# Shaping a minibinder to a ferritin/Dps domain protein

The target was a ferritin/Dps domain-containing protein from the bacterial family Sphingomonadaceae. The site lay along a helical face of mixed polar and nonpolar residues and extended onto a nearby loop.

Target sequence: MKESIAPAIDPSNQTALEQAKVVAGSLDLIRQQIDYVHWFEAVDVLAHAALIEALTEVDANSVSATIQADAAAAKTLPARWQCSLATLRDANNALRESIAGLTADFAACEDPDIRSRVAGIIIRHEEDQLRRERAFVAPTGFDVFPESLLPLEKVLEIPGQFSIKAERHS

Starting binder, 64 residues: MKEKMEKFLEENPDPEKLNDDDRYAFIELLPELHIYLGDDFTFEEYEEAREFLSIAYEIYLKRR

The two are predicted to dock like this:
């Protein structure tokens, strides 16, 4: 049953109008989640794994073999036909926990060149992740800078990964 | 948490002039920006995170 709430609300009632905006934004966000959340979480897995790989390239001795193996295993999940949303979320949560620990370790690193290079890598990763998250929740209408938003499908096309799957698999 | 990020941005208006200690301090504040979009997401948590996320993205992460 589809019913518009906004046309039934008295325009002179600003509180009711604001509540209608919140409800409309919630419904639009739910539609976005239904259509895109699996893709969104898959891209997050790939981005988190790529961050761990980039940190390993800077200083392999600072990234445990267990963390490296976890990133490599998680990187394979998006191509699996049987990969559930819950599996992607569990992988993302585990990778986020590892990244938080690595961030703290690199913040305390005594080598200033390594500290500086890692900070730059992490900040670029965070910029990309925030761009995806802003695009994902854009249907709410609450973004402060809506003119700068990119379409969700564009930001989820992380260079090469999903657009390449139809052409080749590794 | 929002107040800590707002204070940080006031004290450090140019992200290109951050030293590495301040860059890591900024990174430690970023977890408050990320939105978990699962089943327990609430509108109150969302609204605060969206405002903060937009400010941090447009002021610090995108702008050069």
């Amino acid at each position: 049953m589809k019913e518009s709430i906004a046309p039934a609300i008295d325009p002179s009632n600003q509180t009711a109008l604001e509540q209608a905006k919140v409800v409309a934004g919630s419904l639009d966000l739910i539609r976005q989640q239904i259509d895109y959340v699996h893709w969104f979480e898959a891209v997050d897995v790939l981005a988190h794994a790529a961050l761990i790989e980039a940190l390993t390239e800077v200083d392999a001795n600072s990234v445990s073999a267990t963390i490296q193996a976890d990133a490599a295993a998680a990187k394979t999940l998006p191509a699996r036909w049987q990969c559930s949303l819950a599996t992607l979320r569990d992988a993302n949560n585990a990778l986020r926990e590892s990244i938080a620990g690595l961030t703290a370790d690199f913040a305390a690193c005594e080598d200033p060149d390594i500290r500086s290079r890692v900070a730059g890598i992490i900040i670029r990763h965070e910029e990309d992740q925030l761009r995806r998250e802003r695009a994902f929740v854009a249907p709410t209408g609450f973004d402060v800078f809506p003119e700068s938003l990119l379409p969700l499908e564009k930001v989820l096309e992380i260079p090469g990964q999903f657009s390449i799957k139809a052409e080749r698999h590794s | 948490m929002k107040e800590k990020m707002e204070k940080f941005l006031e004290e450090n208006p140019d992200p290109e002039k951050l030293n590495d200690d301040d860059r890591y301090a900024f990174i430690e504040l970023l977890p408050e920006l990320h939105i978990y979009l699962g089943d327990d997401f609430t509108f109150e948590e969302y609204e605060e995170a969206r405002e903060f996320l937009s400010i941090a993205y447009e002021i610090y992460l995108k702008r050069r």

All structures and binding outcomes described here were computed by a model, and none was measured. Each candidate was made from the baseline, the best design up to that point, and compared with it. The starting binder approached the site chiefly through its second and third helices.

## The second helix

The first candidate, Y24W, was far superior by the score and became the baseline. The binder's Tyr24 had rested against target Phe106, Ala107, Arg115 and Ala119. Tryptophan gave up the tyrosine's hydrogen bonds to the target backbone, but kept these neighbours and also reached Val118 and Ile122. Its larger ring probably filled this mostly nonpolar patch more completely. The pose shifted as well, and binder Asp20 formed a salt bridge with target Arg115.

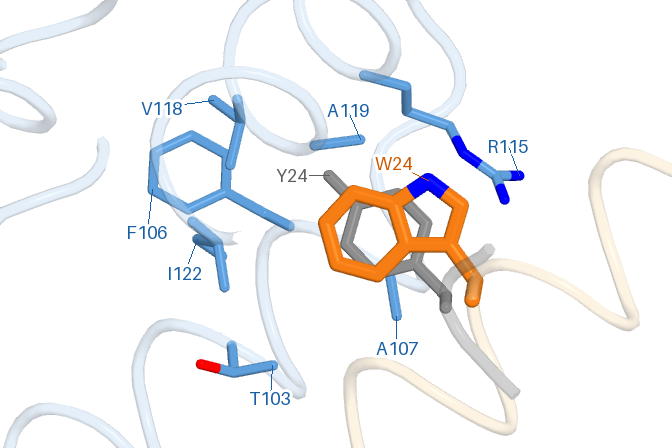
Y24W among target Thr103, Phe106, Ala107, Arg115, Val118, Ala119 and Ile122, with the old side chain gray, the new one orange and the target's residues blue. In every panel, a dashed line is a polar contact in that particular model; the text goes by what most predictions agree on, which may be fewer bonds.

I35Q scored as far inferior and was discarded. In the shifted pose, the binder's Ile35 lay against target Arg96 and Glu97, whereas glutamine found no stable partner. Charged residues have nonpolar stems, which isoleucine presumably covered better. The Asp20 salt bridge was also lost.

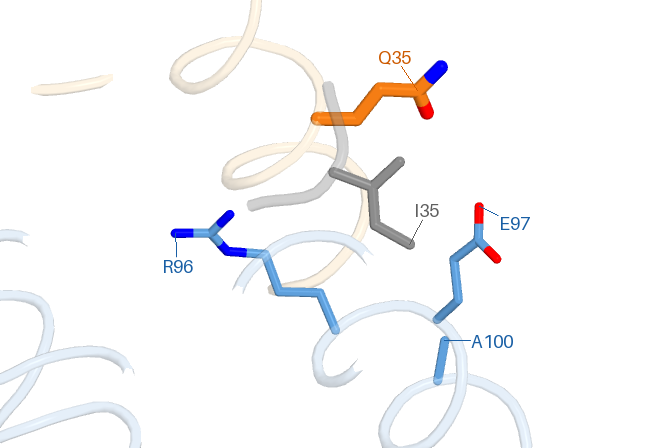
I35Q beside target Arg96, Glu97 and Ala100.

## Across the two helices

The pair I27L + L53F was also far inferior by the score. Binder position 27 still touched target Ala119, Ile122 and Ile123, and position 53 still touched Leu130. Elsewhere, binder Phe41 and Glu51 lost their packing. The unchanged partners of the mutated residues left the decline unexplained.

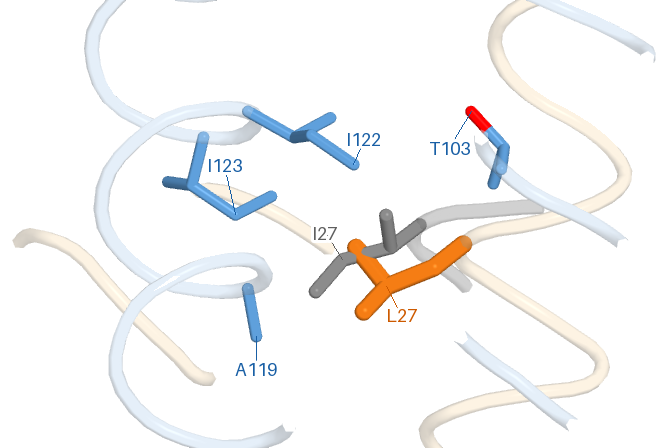
I27L against target Thr103, Ala119, Ile122 and Ile123.

With D39W + R50L, the score rated the candidate inferior. Binder Asp39 had touched target Arg89, but tryptophan made no lasting contact, while Leu50 kept the arginine's neighbours, target Val137 and Phe142. The pose moved and the Asp20 salt bridge broke. Neither mutation could be blamed individually.

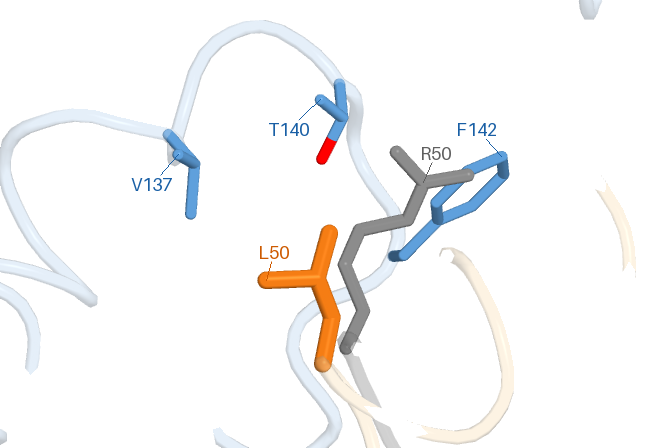
R50L near target Val137, Thr140 and Phe142.

I27L + P31A proved superior by the score, and both mutations entered the baseline. Leu27 kept the same nonpolar partners as isoleucine. Ala31 retained the proline's contact with target Ala100 but not with Thr103, and binder Glu28 gained Ala104. Proline lacks a backbone NH and strains a helix, so alanine may have let this segment settle better, although its contribution was not isolated.

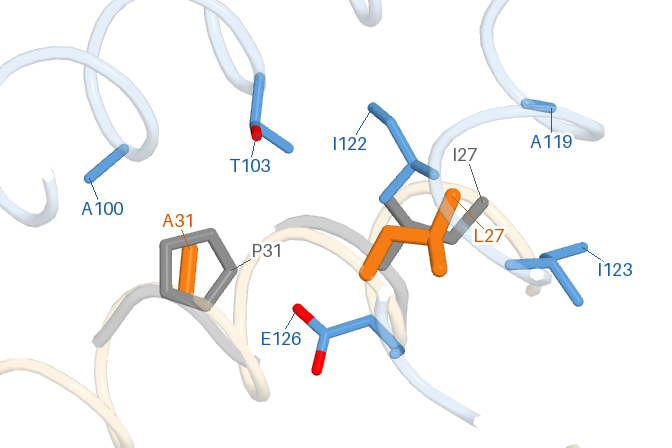
I27L + P31A facing target Ala100, Thr103, Ala119, Ile122, Ile123 and Glu126.

The charge reversals E28R + E58K gave an inferior candidate. Arg28 lay against target Thr103, Ala104 and Ala107, as glutamate had. Lys58 still touched target Phe145, but lost the salt bridge to Arg134 and the hydrogen bond to Ser148. Placing a positive charge near that arginine was a plausible cause, though two residues had changed.

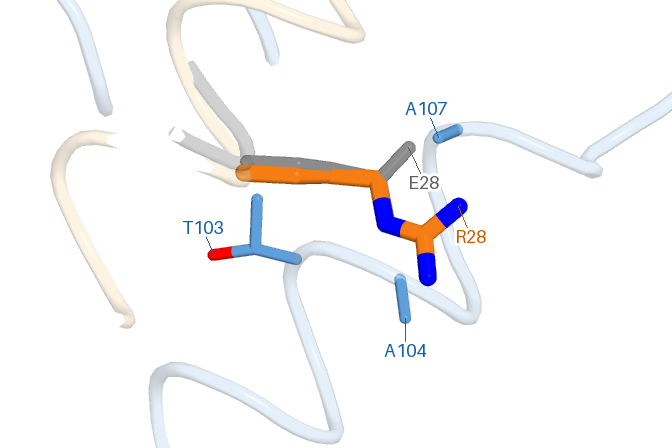
E28R beside target Thr103, Ala104 and Ala107.

Alone, L53F was about level by the score and was not adopted. Both side chains packed against target Leu130, so the ring found no new partner. This tolerance suggested that the earlier setback with I27L + L53F depended on the combination, or on Pro31 still being present.

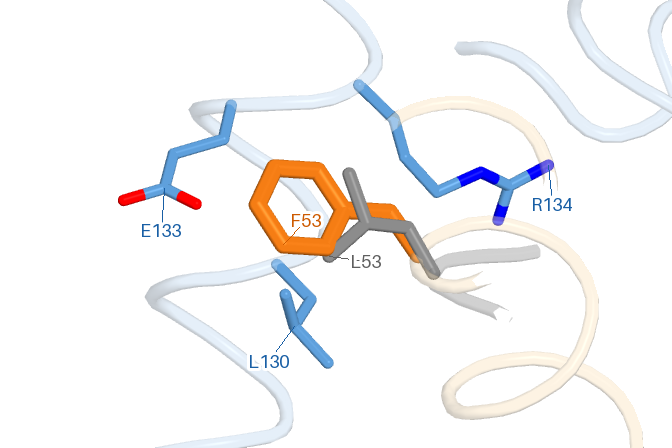
L53F near target Leu130, Glu133 and Arg134.

## The connecting loop and third helix

F41P was superior by the score and was carried forward. Phe41, in the binder's loop, had touched target Glu133 and Val137, while proline had no persistent target contact. The gains lay elsewhere: binder Arg50 formed a salt bridge with Glu133, and binder Tyr46 and Glu47 met target Phe142. Removing the ring may have made room for these contacts, or proline may have set a more suitable turn.

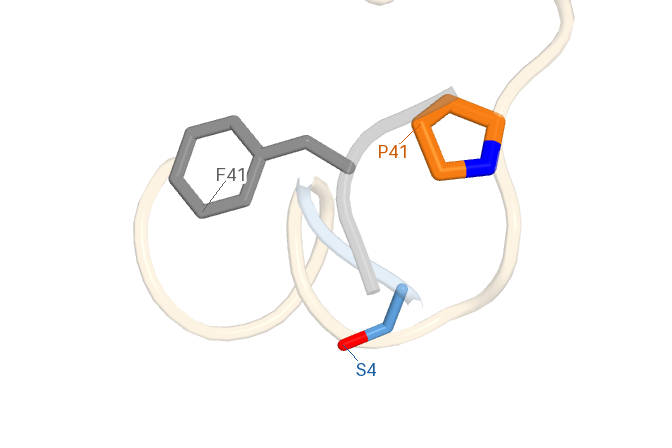
F41P near target Ser4, with the old binder laid onto the new pose.

F43L left the score essentially unchanged, and the baseline stood. Leucine touched target Phe142 just as the binder's phenylalanine had, suggesting that this contact did not need two aromatic rings.

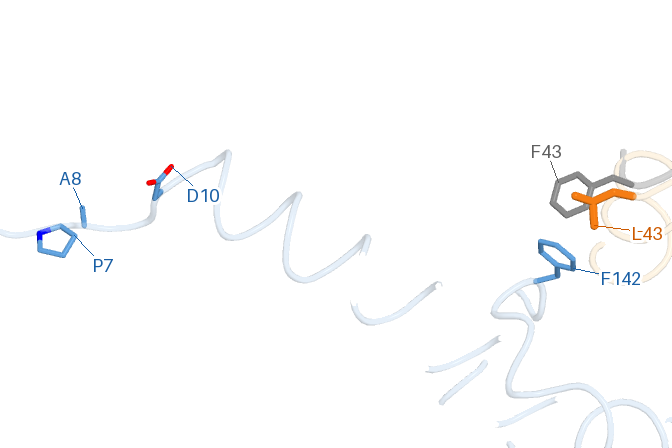
F43L with target Pro7, Ala8, Asp10 and Phe142.

By the score, L61D was far inferior. The binder's Leu61 had packed against target Glu126. Aspartate instead formed salt bridges with target Arg131 and Arg134 in a shifted pose, which cost Leu27 its contact with Ala119 and Arg50 its bridge to Glu133. The new ion pairs apparently could not make up for the disturbed fit.

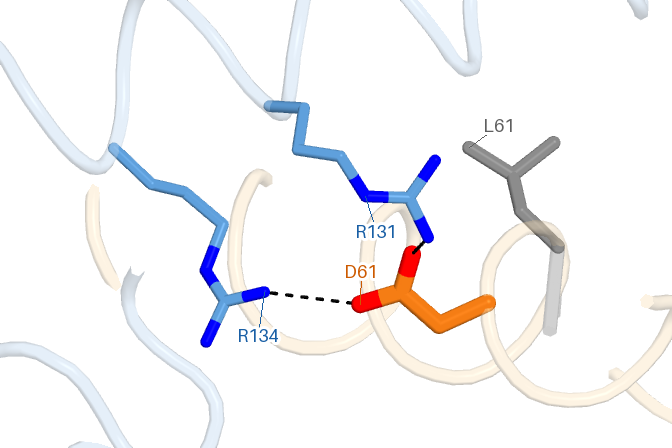
L61D with target Arg131 and Arg134, the old binder laid onto the new pose.

R50F scored about the same as the baseline and was not kept. The binder's arginine had paired with target Glu133 and touched Val137 and Phe142, while phenylalanine packed against Glu133, Arg134 and Val137. Ring packing, perhaps helped by a renewed hydrogen bond from binder His34 to Glu133, seemed to offset the lost salt bridge.

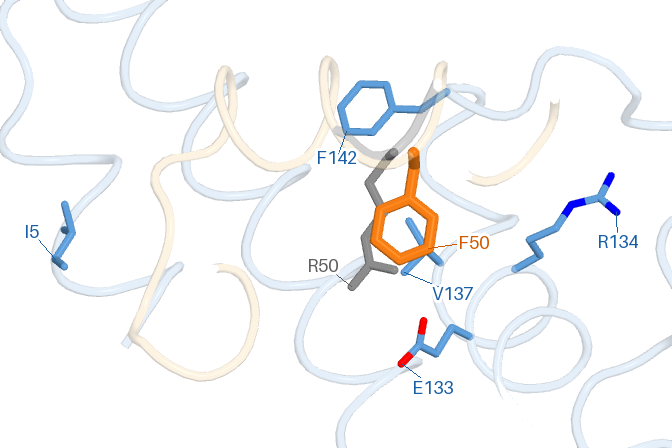
R50F among target Ile5, Glu133, Arg134, Val137 and Phe142.

Shortening a side chain with E51D produced an inferior candidate. Both acids touched target Val144, but the surrounding contacts rearranged. Binder Ser54 gained hydrogen bonds, while Tyr46 left target Phe142 and Arg50 lost its salt bridge. Aspartate's weaker preference for helices may have contributed, since the direct contact did not explain the result.

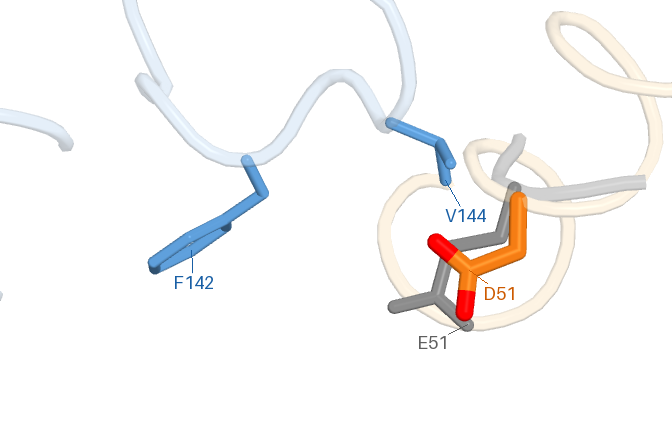
E51D beside target Phe142 and Val144.

The score placed E58M far below the baseline, making it much inferior. Methionine still touched target Phe145 and Ser148, but could not reproduce the glutamate's salt bridge with Arg134 or its hydrogen bond to Ser148. Together with the candidate containing E58K, this implied that binder position 58 needed its carboxylate as well as its packing.

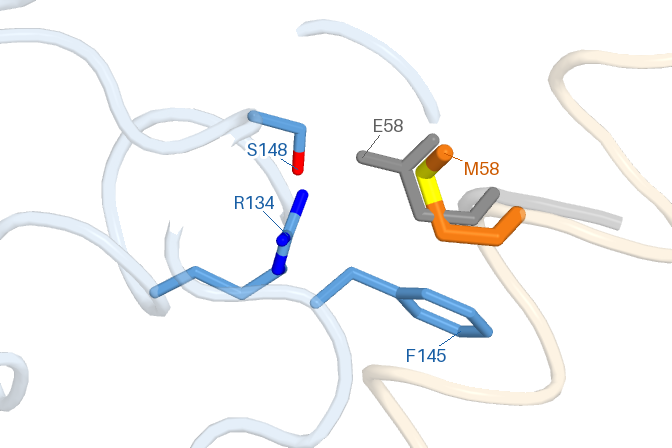
E58M against target Arg134, Phe145 and Ser148.

## Along the second helix and its ends

L27Y was far inferior by the score. The binder's leucine had fitted against target Ala119, Ile122 and Ile123, but with tyrosine the complex could not be modelled reliably. No new contacts could therefore be assigned, though a large, polar-tipped ring may have been too much for this space.

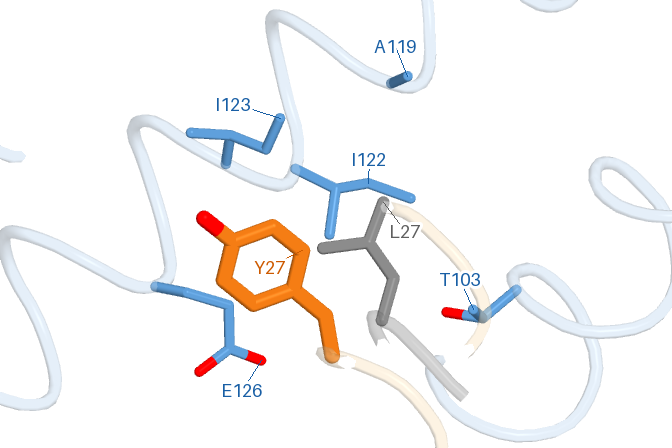
L27Y near target Thr103, Ala119, Ile122, Ile123 and Glu126, with the variant laid onto the earlier design's pose.

Y36L + D39G emerged as superior by the score and became the baseline. Neither position held a stable target contact before or after. Between them, however, the backbone of binder Gly38 gained a hydrogen bond to target Asn93. Glycine's flexibility at position 39 may have eased the turn out of the helix, but the mutations were not tested separately.

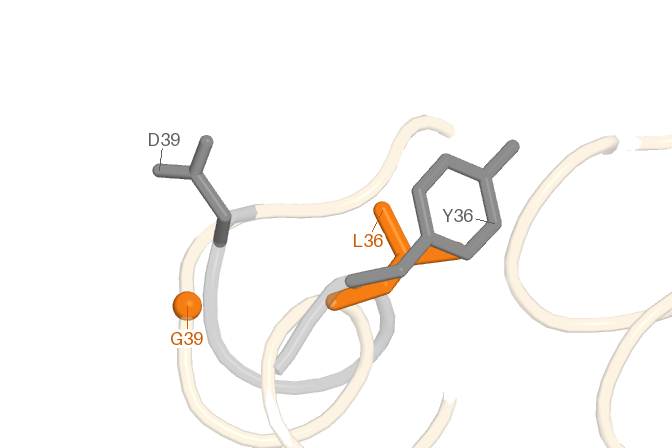
D39G and Y36L, with no target residue close enough to be drawn.

L27I + A31P, which restored two starting residues, scored as far inferior. Isoleucine kept the same partners and proline regained target Thr103, yet binder Glu28 lost Ala104 and Gly38 lost its bond to Asn93. Losses on both sides of the proline were consistent with a distorted helix, although isoleucine may have shared responsibility.

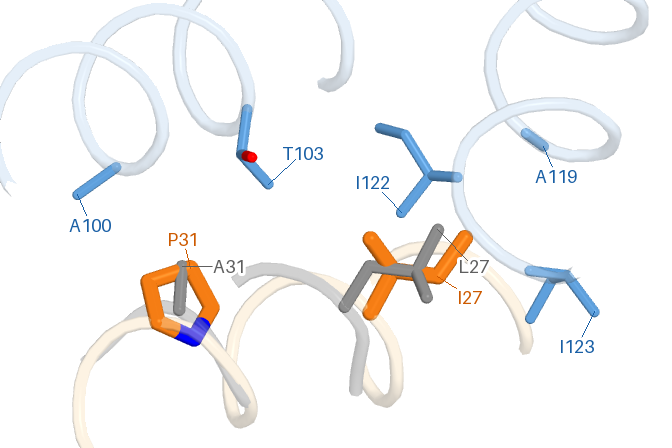
L27I + A31P facing target Ala100, Thr103, Ala119, Ile122 and Ile123.

D20E made no real difference to the score and was not retained. The longer acid preserved the salt bridge with target Arg115, which binder Asp21 now joined. This end of the helix appeared to accept either length.

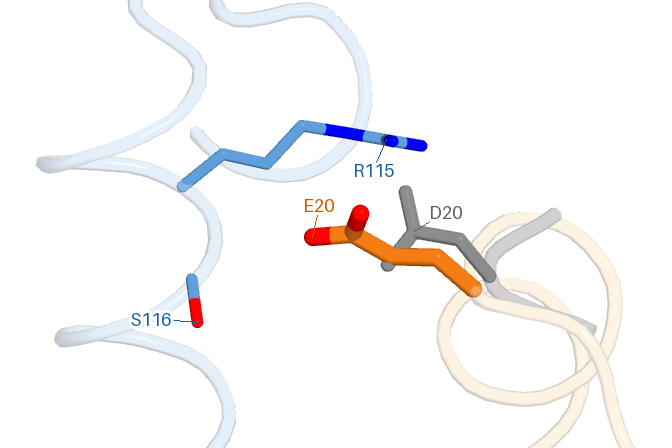
D20E beside target Arg115 and Ser116.

D20S was likewise on a par with the baseline, which stayed in place. Serine replaced the salt bridge with a hydrogen bond to target Arg115, while binder Asp21 supplied an ion pair. That neighbour probably made the charge at position 20 dispensable.

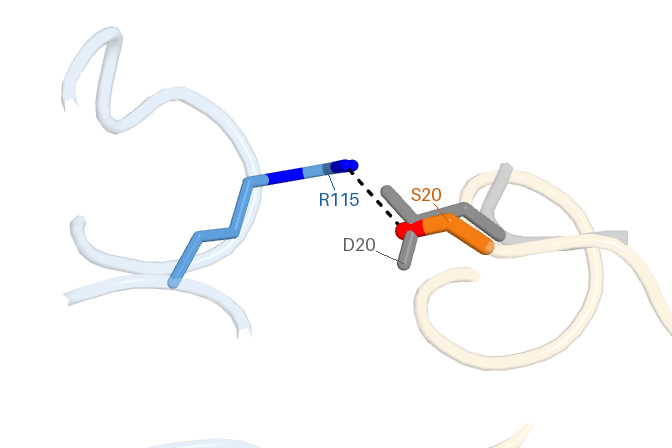
D20S beside target Arg115.

## The interface as a whole

The best design carried Y24W, I27L, P31A, Y36L, D39G and F41P. It was far superior to the starting binder by the score, and its interface was predicted with confidence.

Final sequence: MKEKMEKFLEENPDPEKLNDDDRWAFLELLAELHILLGGDPTFEEYEEAREFLSIAYEIYLKRR

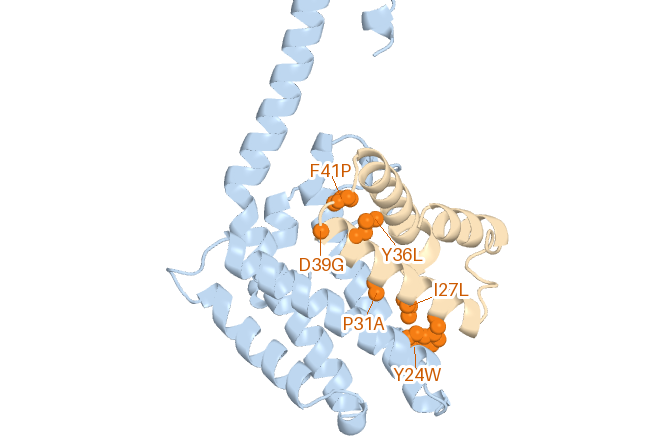
The final complex, with the target pale blue, the binder pale orange and side chains that differ from the start shown as orange spheres.

On the binder's second helix, the predictions favored tryptophan at position 24, spanning the target's Phe106, Val118, Ala119 and Ile122, and leucine at 27 against Ala119, Ile122 and Ile123. Leu27 was favored together with a small, helix-forming Ala31 over target Ala100. Position 35 did best with nonpolar isoleucine against the stems of target Arg96 and Glu97. In the following turn, Leu36 with Gly39, and also Pro41, were favored despite making no steady target contacts themselves.

On the third helix, the predictions favored Glu58 bridging target Arg134 and Ser148, the longer acid Glu51 beside Val144, and nonpolar Leu61 against Ile123 and Glu126. Binder His34 and Tyr57, never varied, supplied hydrogen bonds to target Glu126 and Arg131. There was more freedom at binder position 20, which accepted an acid or serine, at 43 and 53, which accepted leucine or phenylalanine, and at 50, which accepted arginine or phenylalanine.

The predictions argued against tyrosine at 27, the Ile27 and Pro31 pairing, glutamine at 35, aspartate at 51 or 61, and removing the carboxylate at 58. Overall, they favored close nonpolar packing and well-placed polar partners over added bulk or salt bridges gained at the expense of the wider fit.